# Editing a nanobody against a Limnobacter isomerase

A tryptophan sits on a helix of 5-carboxymethyl-2-hydroxymuconate Delta-isomerase from Limnobacter, with a proline beside it and a tyrosine one turn along. Their rings, bordered by polar and charged side chains, form the site for the nanobody followed here.

The target sequence: MPHVTVEYSSNLSTLDVPWVLYKLNQCLVDLDIFQESDIKTRAYRADPFLIGLQDEAVEHAFFVVRVEMLSGRERAVKVQVGQALLRTLEVLRIGLPEVTTQLTVQVQEIEPEIYFKSYTTGD

The starting nanobody: QVQLQESGGGLVQPGGSLRLSCAASGLTSSNYGMGWFRQAPGKEREFVAMISLSSGNTDYADSVKGRFTISRDNGKNTVYLQMDSLKPEDTAVYYCAAATFGSLRYNPRSSKTSWGQGTQVTVSS

Computed backbone of the complex, before any changes:
């Protein structure tokens, strides 16, 4: 762990997704609390999407990051993860002109006793 | 087949400038970026700079930040490294590379990284 899932509205059409995933992984590596090879980041483009019921006055978008990590860390560490990822999104300037974009980060915990992992190698 | 061709190396005095170019052909969808590495005699090849081919976002090694600028040509697969305020420590063979961002920044030994043949930069009085 961790698993990182990005979900974003399809109207963010100019998004350099590979660059965003790279910067999110770099952020998590720099925290020095995860094994680098365990950081698994993926992105999903939401199409169709809907934000509220207002579809004309202001264009809206969302960009959501969900981090799933094993439980047992101090609350301050979990807050640090969430804040560091949100700051990274702000530095990346996720969004478009004339579009109100909501940036959110959610940290979720997984119980270690019900998380199962194995390795395979190409031999 | 990815092919990378560097040009622009040479001899320059300390404080001088050089501009390196790298022309790419045969890039695949998995090559998100291009970058520059350098290798001084007796040292390991080290990251210098990279640029996203999609957005133009850049990343730099701390040792060159503020002195070197990576850029790209609009509509072509050519990247440039403008090297200003050159120091003797910048003397190396400079290699162009194409890969994923993680490979460019942290794992140049990946078999998925494409390399140019290198161009010599010498900074000497």
């Amino acid at each position: 762990m961790p698993h990182v899932t990005v979900e974003y509205s399809s109207n963010l059409s100019t998004l350099d997704v590979p660059w965003v995933l790279y910067k999110l992984n770099q952020c998590l590596v720099d925290l020095d609390i995860f094994q680098e090879s365990d950081i698994k980041t993926r992105a999903y483009r939401a199409d169709p999407f809907l934000i509220g019921l207002q579809d004309e006055a202001v264009e809206h978008a969302f960009f959501v990051v969900r981090v799933e990590m094993l439980s047992g860390r101090e609350r301050a560490v979990k807050v640090q993860v969430g804040q560091a990822l949100l700051r990274t999104l702000e530095v990346l300037r996720i969004g478009l002109p004339e579009v109100t974009t909501q940036l959110t980060v959610q940290v979720q915990e997984i119980e270690p006793e019900i998380y199962f992992k194995s390795y395979t190698t190409g031999d | 087949q990815v092919q990378l061709q560097e040009s622009g190396g040479g001899l320059v005095q300390p404080g001088g400038s050089l501009r390196l170019s790298c022309a790419a052909s045969g890039l695949t969808s998995s090559n998100y970026g291009m970058g520059w590495f350098r290798q001084a005699p007796g040292k390991e090849r080290e990251f210098v700079a990279m640029i996203s081919l999609s957005s133009g976002n850049t990343d730099y090694a701390d040792s060159v930040k503020g002195r070197f600028t990576i850029s790209r040509d609009n509509g072509k697969n050519t990247v440039y490294l403008q090297m200003d305020s050159l120091k003797p420590e910048d003397t190396a063979v400079y290699y162009c590379a194409a890969a994923t961002f993680g490979s460019l920044r942290y794992n140049p030994r990946s078999s998925k990284t494409s390399w140019g043949q290198g161009t010599q930069v010498t900074v000497s009085s």

All structures and binding effects described here are computed predictions, with no laboratory measurement behind them. Numbering runs sequentially along each chain and follows no antibody scheme.

The target's three rings are Pro18, Trp19 and Tyr22, and the nanobody meets them with its binding loops, CDR1, CDR2 and CDR3. Each step applies script-chosen edits to the baseline, meaning the best design so far.

## Step 1: T58S+G102P+Y106F

What happens when a proline enters CDR3 and two other side chains are trimmed? The binder's Thr58 grazes target Trp19, its Gly102 grazes Tyr22, and its Tyr106 hydrogen-bonds to Gln26.

The modelled interface deteriorates sharply, and the baseline stays. The variant has no reliable placement on the target. Phenylalanine lacks tyrosine's hydroxyl and proline restricts the backbone, so either could contribute, but the edits cannot be separated.

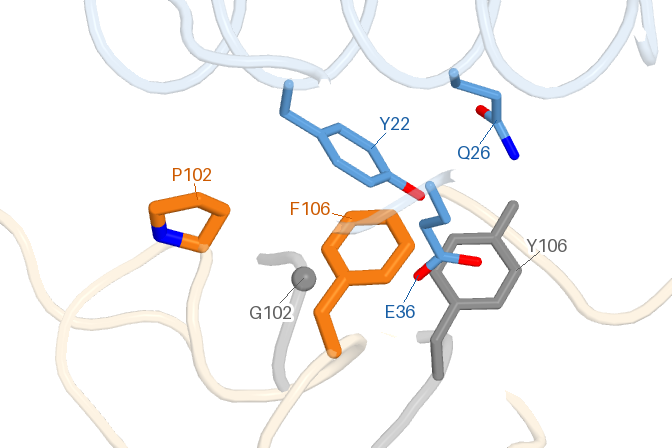
Y106F and G102P near target Tyr22, Gln26 and Glu36, with old side chains gray, new ones orange and target residues blue. Throughout, dashed lines are the polar contacts of just the one model drawn; the text follows the consensus of the predictions, so the two can differ.

## Step 2: M50I+D59F+F101M

Can a different set of hydrophobic side chains cover the rings? In CDR2, Met50 rests against target Trp19 and Tyr22, and Asp59 hydrogen-bonds to Tyr22. CDR3's Phe101 lies across Pro18, Trp19 and Tyr22.

The combination is predicted to diminish binding greatly and is dropped. No trustworthy pose emerges. Hydrophobic character alone is probably insufficient when shapes change and a hydrogen-bonding group disappears.

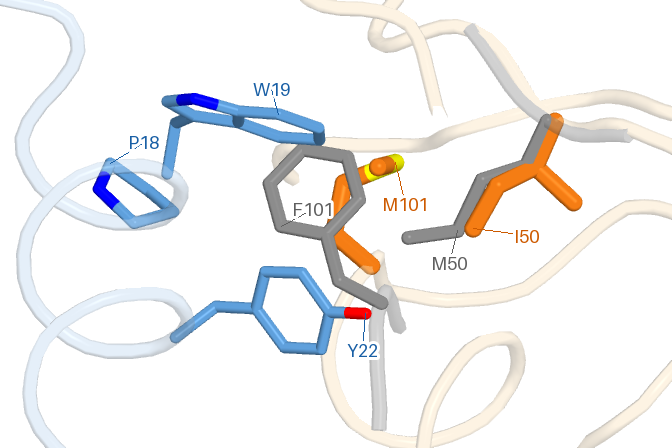
F101M and M50I, laid onto the earlier pose, beside target Pro18, Trp19 and Tyr22.

## Step 3: Y32N+F101L+T113V

How does the binder fare with fewer aromatic rings? CDR1's Tyr32 leans on target Pro18, Phe101 spans the target's ring cluster, and CDR3's Thr113 has no lasting contact.

Predicted binding diminishes steeply, leaving the baseline in place. The complex becomes too uncertain to read contacts from. Leucine may be a poor substitute for the flat face of Phe101, although the accompanying edits cloud that inference.

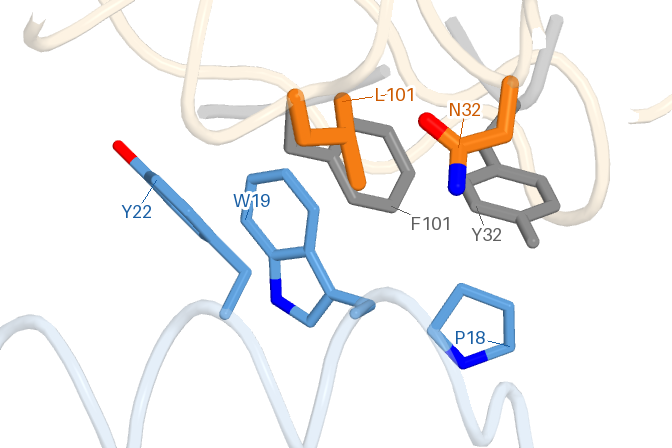
F101L and Y32N with target Pro18, Trp19 and Tyr22.

## Step 4: N31T+S54Q

What do polar swaps at the edge of the site do? CDR1's Asn31 makes no consistent contact, while CDR2's Ser54 only brushes Asp16 in a target loop.

The modelled interface improves, and both edits enter the baseline. Gln54 hydrogen-bonds to the backbone of target Leu15 and settles against Asp16, while Thr31 stays unengaged. Glutamine's longer reach is a plausible explanation, though neither edit is tested alone.

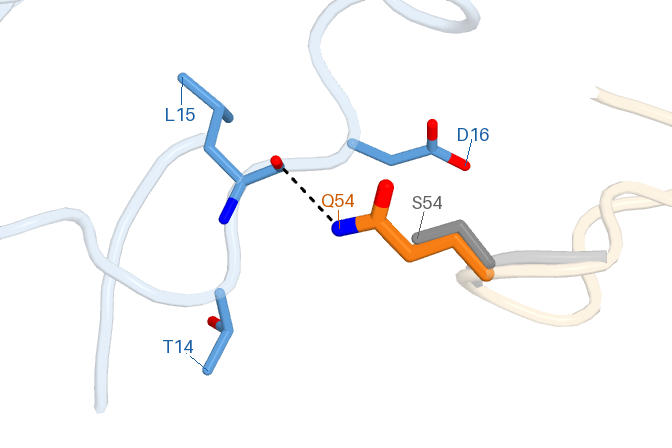
S54Q beside target Thr14, Leu15 and Asp16.

## Step 5: T31Y+Q54K

What if those same positions take a ring and a positive charge? The binder's Thr31 has no regular partner, and its Gln54 holds the target's Leu15 backbone while touching Asp16.

This pair is predicted to diminish binding severely, so Thr31 and Gln54 remain. Lys54 makes the same contacts as glutamine, and Tyr31 finds no stable ones. The contacts do not explain the loss.

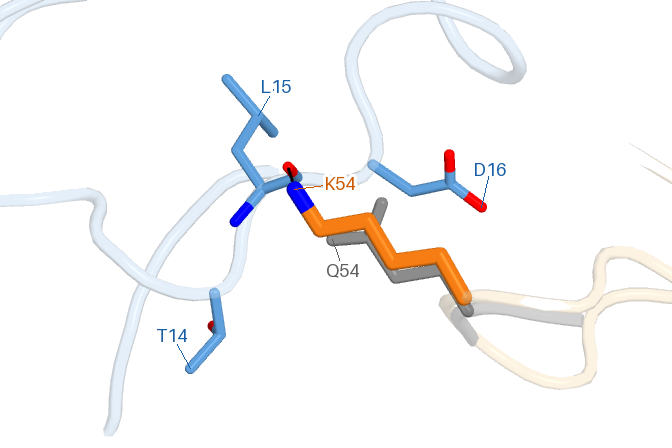
Q54K beside target Thr14, Leu15 and Asp16.

## Step 6: R105E

What does reversing a charge in CDR3 do? The binder's Arg105 lies against target Tyr22.

The modelled interface deteriorates badly, and arginine stays. Glu105 has no persistent contact, Phe101 leaves target Trp19 and Tyr22, and Tyr106 loses its bond to Gln26. The binder's Ser52 and Asp59 now touch Trp19, and Asp59 forms a salt bridge with target Lys23, without making up the difference. Arginine's long chain and flat, positive tip suit an aromatic neighbor and probably help hold CDR3 in position.

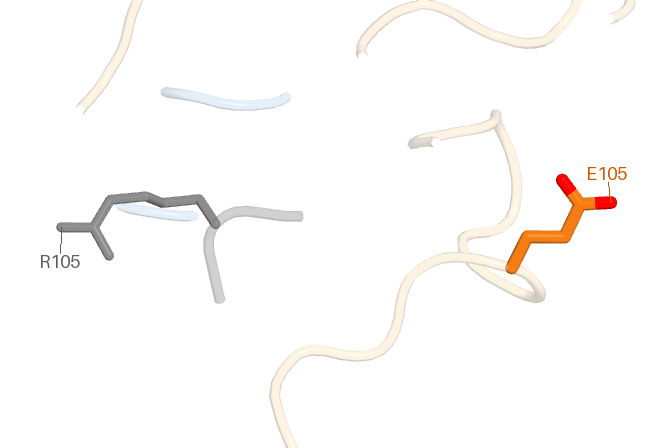
R105E, with the old binder laid onto the new pose and no target residue close enough to draw.

## Step 7: D59N+Y106I

Can an amide and a branched hydrocarbon serve beside the helix? The binder's Asp59 hydrogen-bonds to target Tyr22. In the current baseline, its Tyr106 touches that ring as well as bonding to Gln26.

Together the edits are predicted to diminish binding heavily, and neither is kept. There is no dependable pose. Isoleucine's side chain cannot hydrogen-bond and asparagine removes a negative charge, either of which might matter.

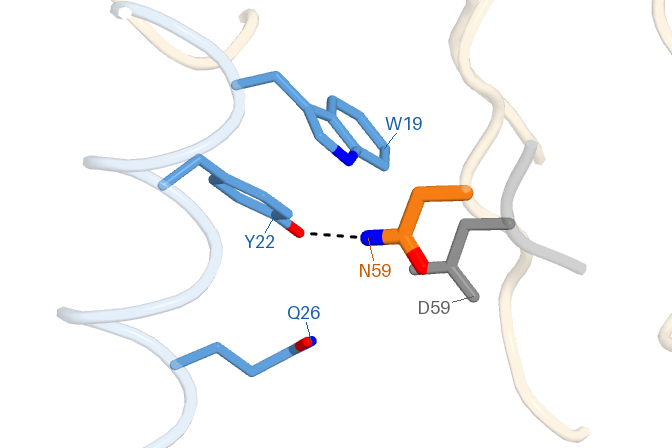
D59N near target Trp19, Tyr22 and Gln26.

## Step 8: D59T

Can a hydroxyl take the place of a carboxylate? This edit changes only the binder's Asp59, the hydrogen-bond partner of target Tyr22.

The modelled interface deteriorates greatly, so the baseline holds. The nanobody no longer settles convincingly on the target. Threonine can form hydrogen bonds, but it is short, branched and neutral, which suggests that this position needs reach, charge or both.

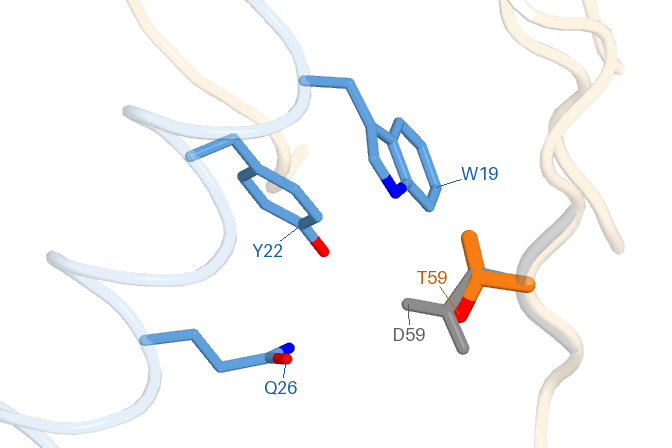
D59T, laid onto the earlier pose, near target Trp19, Tyr22 and Gln26.

## Step 9: S52R

How does an arginine fare opposite a target acid? CDR2's small Ser52 hydrogen-bonds to target Asp16.

The edit is predicted to diminish binding drastically and is discarded. No credible arrangement of the complex results. Although the charges are complementary, arginine is probably too large for a space that serine fits.

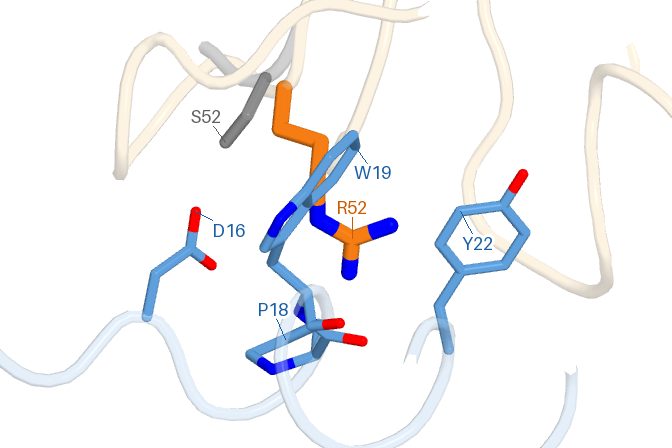
S52R, laid onto the earlier pose, among target Asp16, Pro18, Trp19 and Tyr22.

## Step 10: D59E

What difference does one methylene group make? The binder's Asp59, bonded to target Tyr22, becomes a longer acid with the same charge.

The edit is predicted to boost binding and joins the baseline. Glu59 keeps the hydrogen bond to Tyr22, lies against that residue and also bonds to target Gln26. The extra length seems to bring the carboxylate within reach of more of the helix.

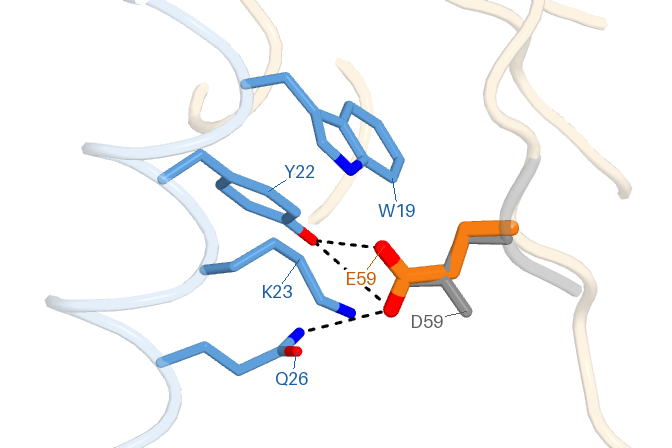
D59E with target Trp19, Tyr22, Lys23 and Gln26.

## Step 11: Y32F+N57A+F101V

What follows from trimming the side chains around the rings? The binder's Tyr32 touches target Pro18, its Asn57 rests on Trp19, and its Phe101 covers both of those and Tyr22.

The modelled interface deteriorates steeply, and the edits are set aside. Phe32 now spreads over the ring cluster and Ala57 still meets Trp19, but Val101 loses steady contact. The binder's Ser52 and Glu59 gain contact with Trp19, while Glu59 and Tyr106 both lose their bonds to Gln26. The binder may be shifting to fill the space left by Phe101, at the expense of its polar contacts.

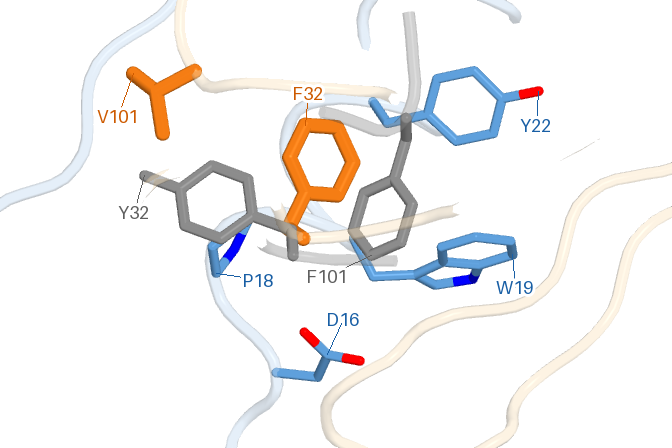
Y32F and F101V with target Asp16, Pro18, Trp19 and Tyr22.

## Step 12: Y32I+F101I+G102N

Can isoleucines do the work of aromatics, with an asparagine alongside? The binder's Tyr32 meets target Pro18, Phe101 bridges the ring cluster, and Gly102 skims Tyr22.

Predicted binding diminishes greatly, and the baseline is unchanged. Ile32 still touches Pro18, and Asn102 only skims Tyr22. Ile101 keeps Trp19 and Tyr22 but misses Pro18. Poorer coverage of the rings may contribute, though so modest a contact change does not fully explain the result.

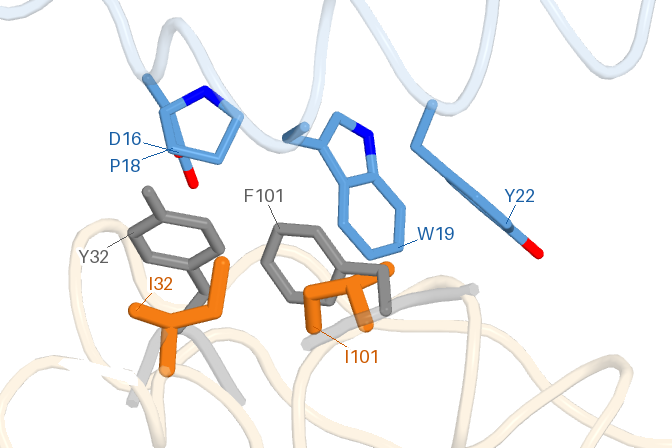
F101I and Y32I with target Asp16, Pro18, Trp19 and Tyr22.

## Step 13: S103R+N107R+S111G

Do CDR3 positions outside the contact patch matter? The binder's Ser103, Asn107 and Ser111 all lack a steady partner on the target.

The modelled interface improves, and all three edits carry forward. Arg107 forms a salt bridge with target Glu36, while Arg103 and Gly111 remain unengaged. A long, positive side chain reaching an outlying acid plausibly extends the interface, but its share of the gain is not isolated.

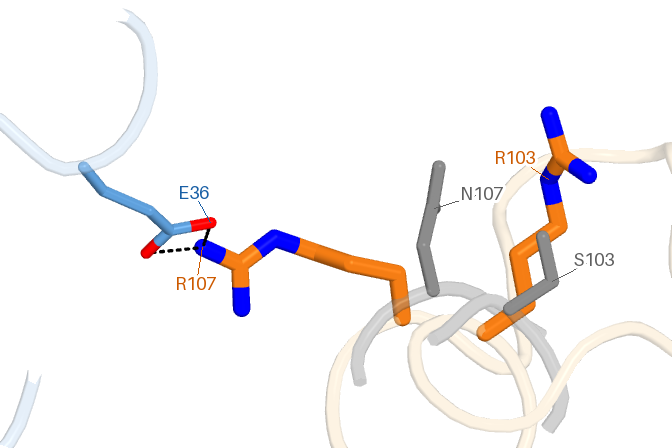
N107R and S103R with target Glu36.

## Step 14: E59D

Does the acid's length matter with the new CDR3? In this baseline, the binder's Glu59 rests against target Trp19 and Tyr22, hydrogen-bonds to Tyr22 and Gln26, and forms a salt bridge with Lys23.

Shortening it is predicted to diminish binding, so glutamate stays. Asp59 retains only the hydrogen bond to Tyr22. Because the charge is identical, reach is again the likely difference.

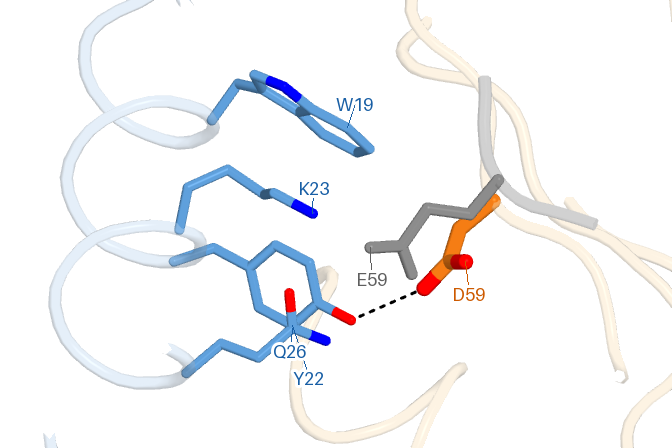
E59D with target Trp19, Tyr22, Lys23 and Gln26.

## Step 15: Y32E+T100S+G102A

What comes of an acid in CDR1 and small changes in CDR3? The binder's Tyr32 leans on target Pro18, Thr100 has no lasting contact, and Gly102 brushes Tyr22.

The modelled interface holds about level, and the baseline is retained. Glu32 still meets Pro18, Ser100 stays unengaged, and Ala102 makes fuller contact with Tyr22. Glutamate's methylene groups may supply enough surface to replace the ring against proline.

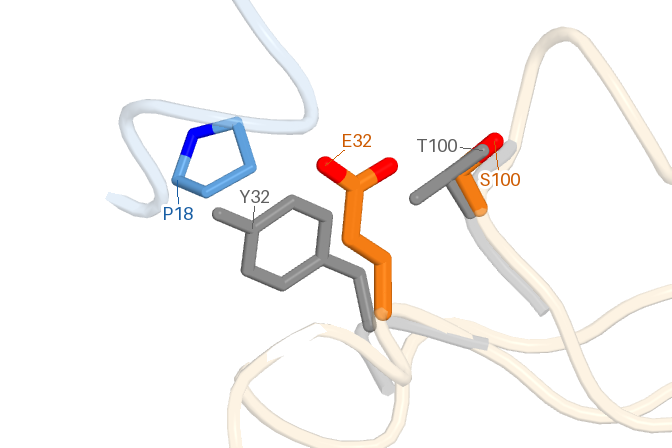
Y32E and T100S with target Pro18.

## Step 16: M50L+E59Y+F101I

How does a less charged center suit the site? The binder's Met50 and Phe101 cover the target's rings, while its Glu59 engages Trp19, Tyr22, Lys23 and Gln26.

These edits are predicted to diminish binding sharply and are not adopted. The variant cannot be placed with confidence. Tyrosine cannot reproduce glutamate's salt bridge, and the branched replacements may fit the rings poorly, but no single cause can be assigned.

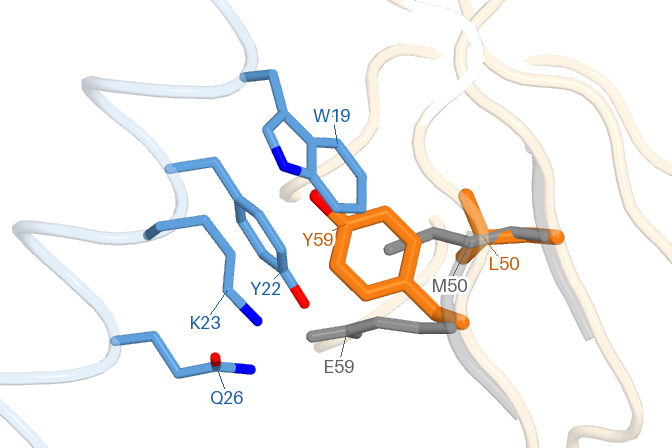
E59Y and M50L, laid onto the earlier pose, with target Trp19, Tyr22, Lys23 and Gln26.

## Step 17: Y32E+T100S+T113V

What if the CDR1 acid comes with edits to two threonines? The binder's Tyr32 touches target Pro18, whereas its Thr100 and Thr113 make no sustained contact.

Predicted binding is essentially unchanged, and the baseline stands. Glu32 keeps the Pro18 contact, and neither Ser100 nor Val113 gains a partner. These swaps are probably tolerated because they leave the contact pattern intact.

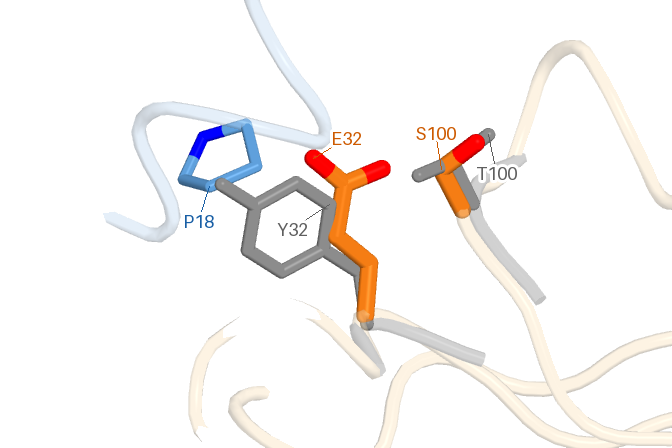
Y32E and T100S shown with target Pro18.

## Step 18: Y32E+G102A

How do the acid and the alanine behave with Thr100 left alone? The binder's Tyr32 sits against target Pro18, and its Gly102 lightly touches Tyr22.

The modelled interface is much the same, so the edits are not carried forward. Glu32 again meets Pro18, but Ala102 only grazes Tyr22. The closer alanine contact in step 15 therefore looks marginal.

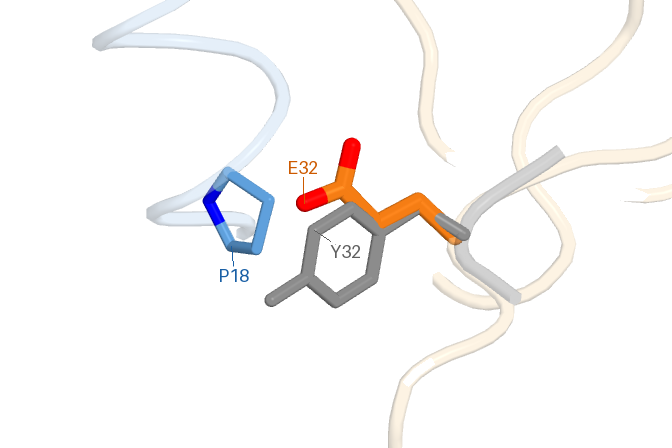
Y32E beside target Pro18.

## The final design: N31T+S54Q+D59E+S103R+N107R+S111G

The best design overall is the baseline from step 13, which includes the edits of steps 4 and 10. Its interface is predicted with confidence and improves greatly on the starting model.

The final sequence: QVQLQESGGGLVQPGGSLRLSCAASGLTSSTYGMGWFRQAPGKEREFVAMISLQSGNTEYADSVKGRFTISRDNGKNTVYLQMDSLKPEDTAVYYCAAATFGRLRYRPRSGKTSWGQGTQVTVSS

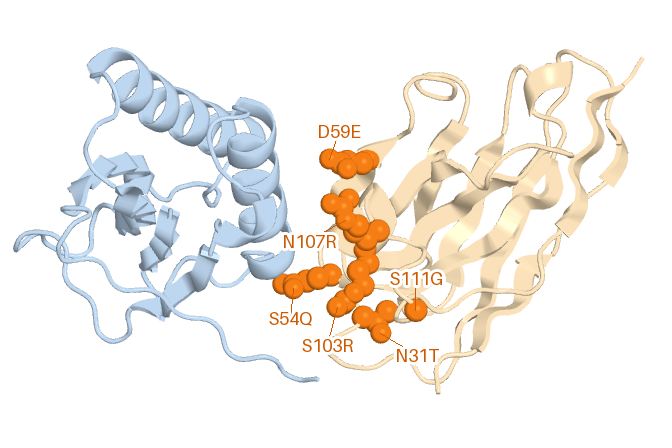
The whole final complex, with the target pale blue, the binder pale orange and side chains that differ from the start as orange spheres.

## What this target wants from a binder

The predictions favor broad coverage of the target's Pro18, Trp19 and Tyr22. The binder's aromatic Phe101 spans them, supported by Met50, Asn57, Arg105 and Tyr106, which also bonds to target Gln26. Every variant that replaces Phe101, Met50 or Tyr106 fares far worse in the models, although each carries other edits too. Binder position 32 is more forgiving, accepting glutamate against Pro18.

Around that center, the predictions favor polar side chains of suitable length. The clearest case is glutamate at binder position 59, which reaches target Tyr22, Lys23 and Gln26. Small serines at binder positions 52 and 55 bond to Asp16. Glutamine at 54 reaches the target's Leu15 backbone and arginine at 107 reaches Glu36, each as part of a favorable group of edits.

The changes to avoid, according to the models, are shortening the acid at 59 or exchanging it for threonine, crowding position 52 with arginine, and reversing the charge at 105. Placing a positive residue near target Asp16 is not enough to boost predicted binding, which appears to depend on size and fit as well as charge.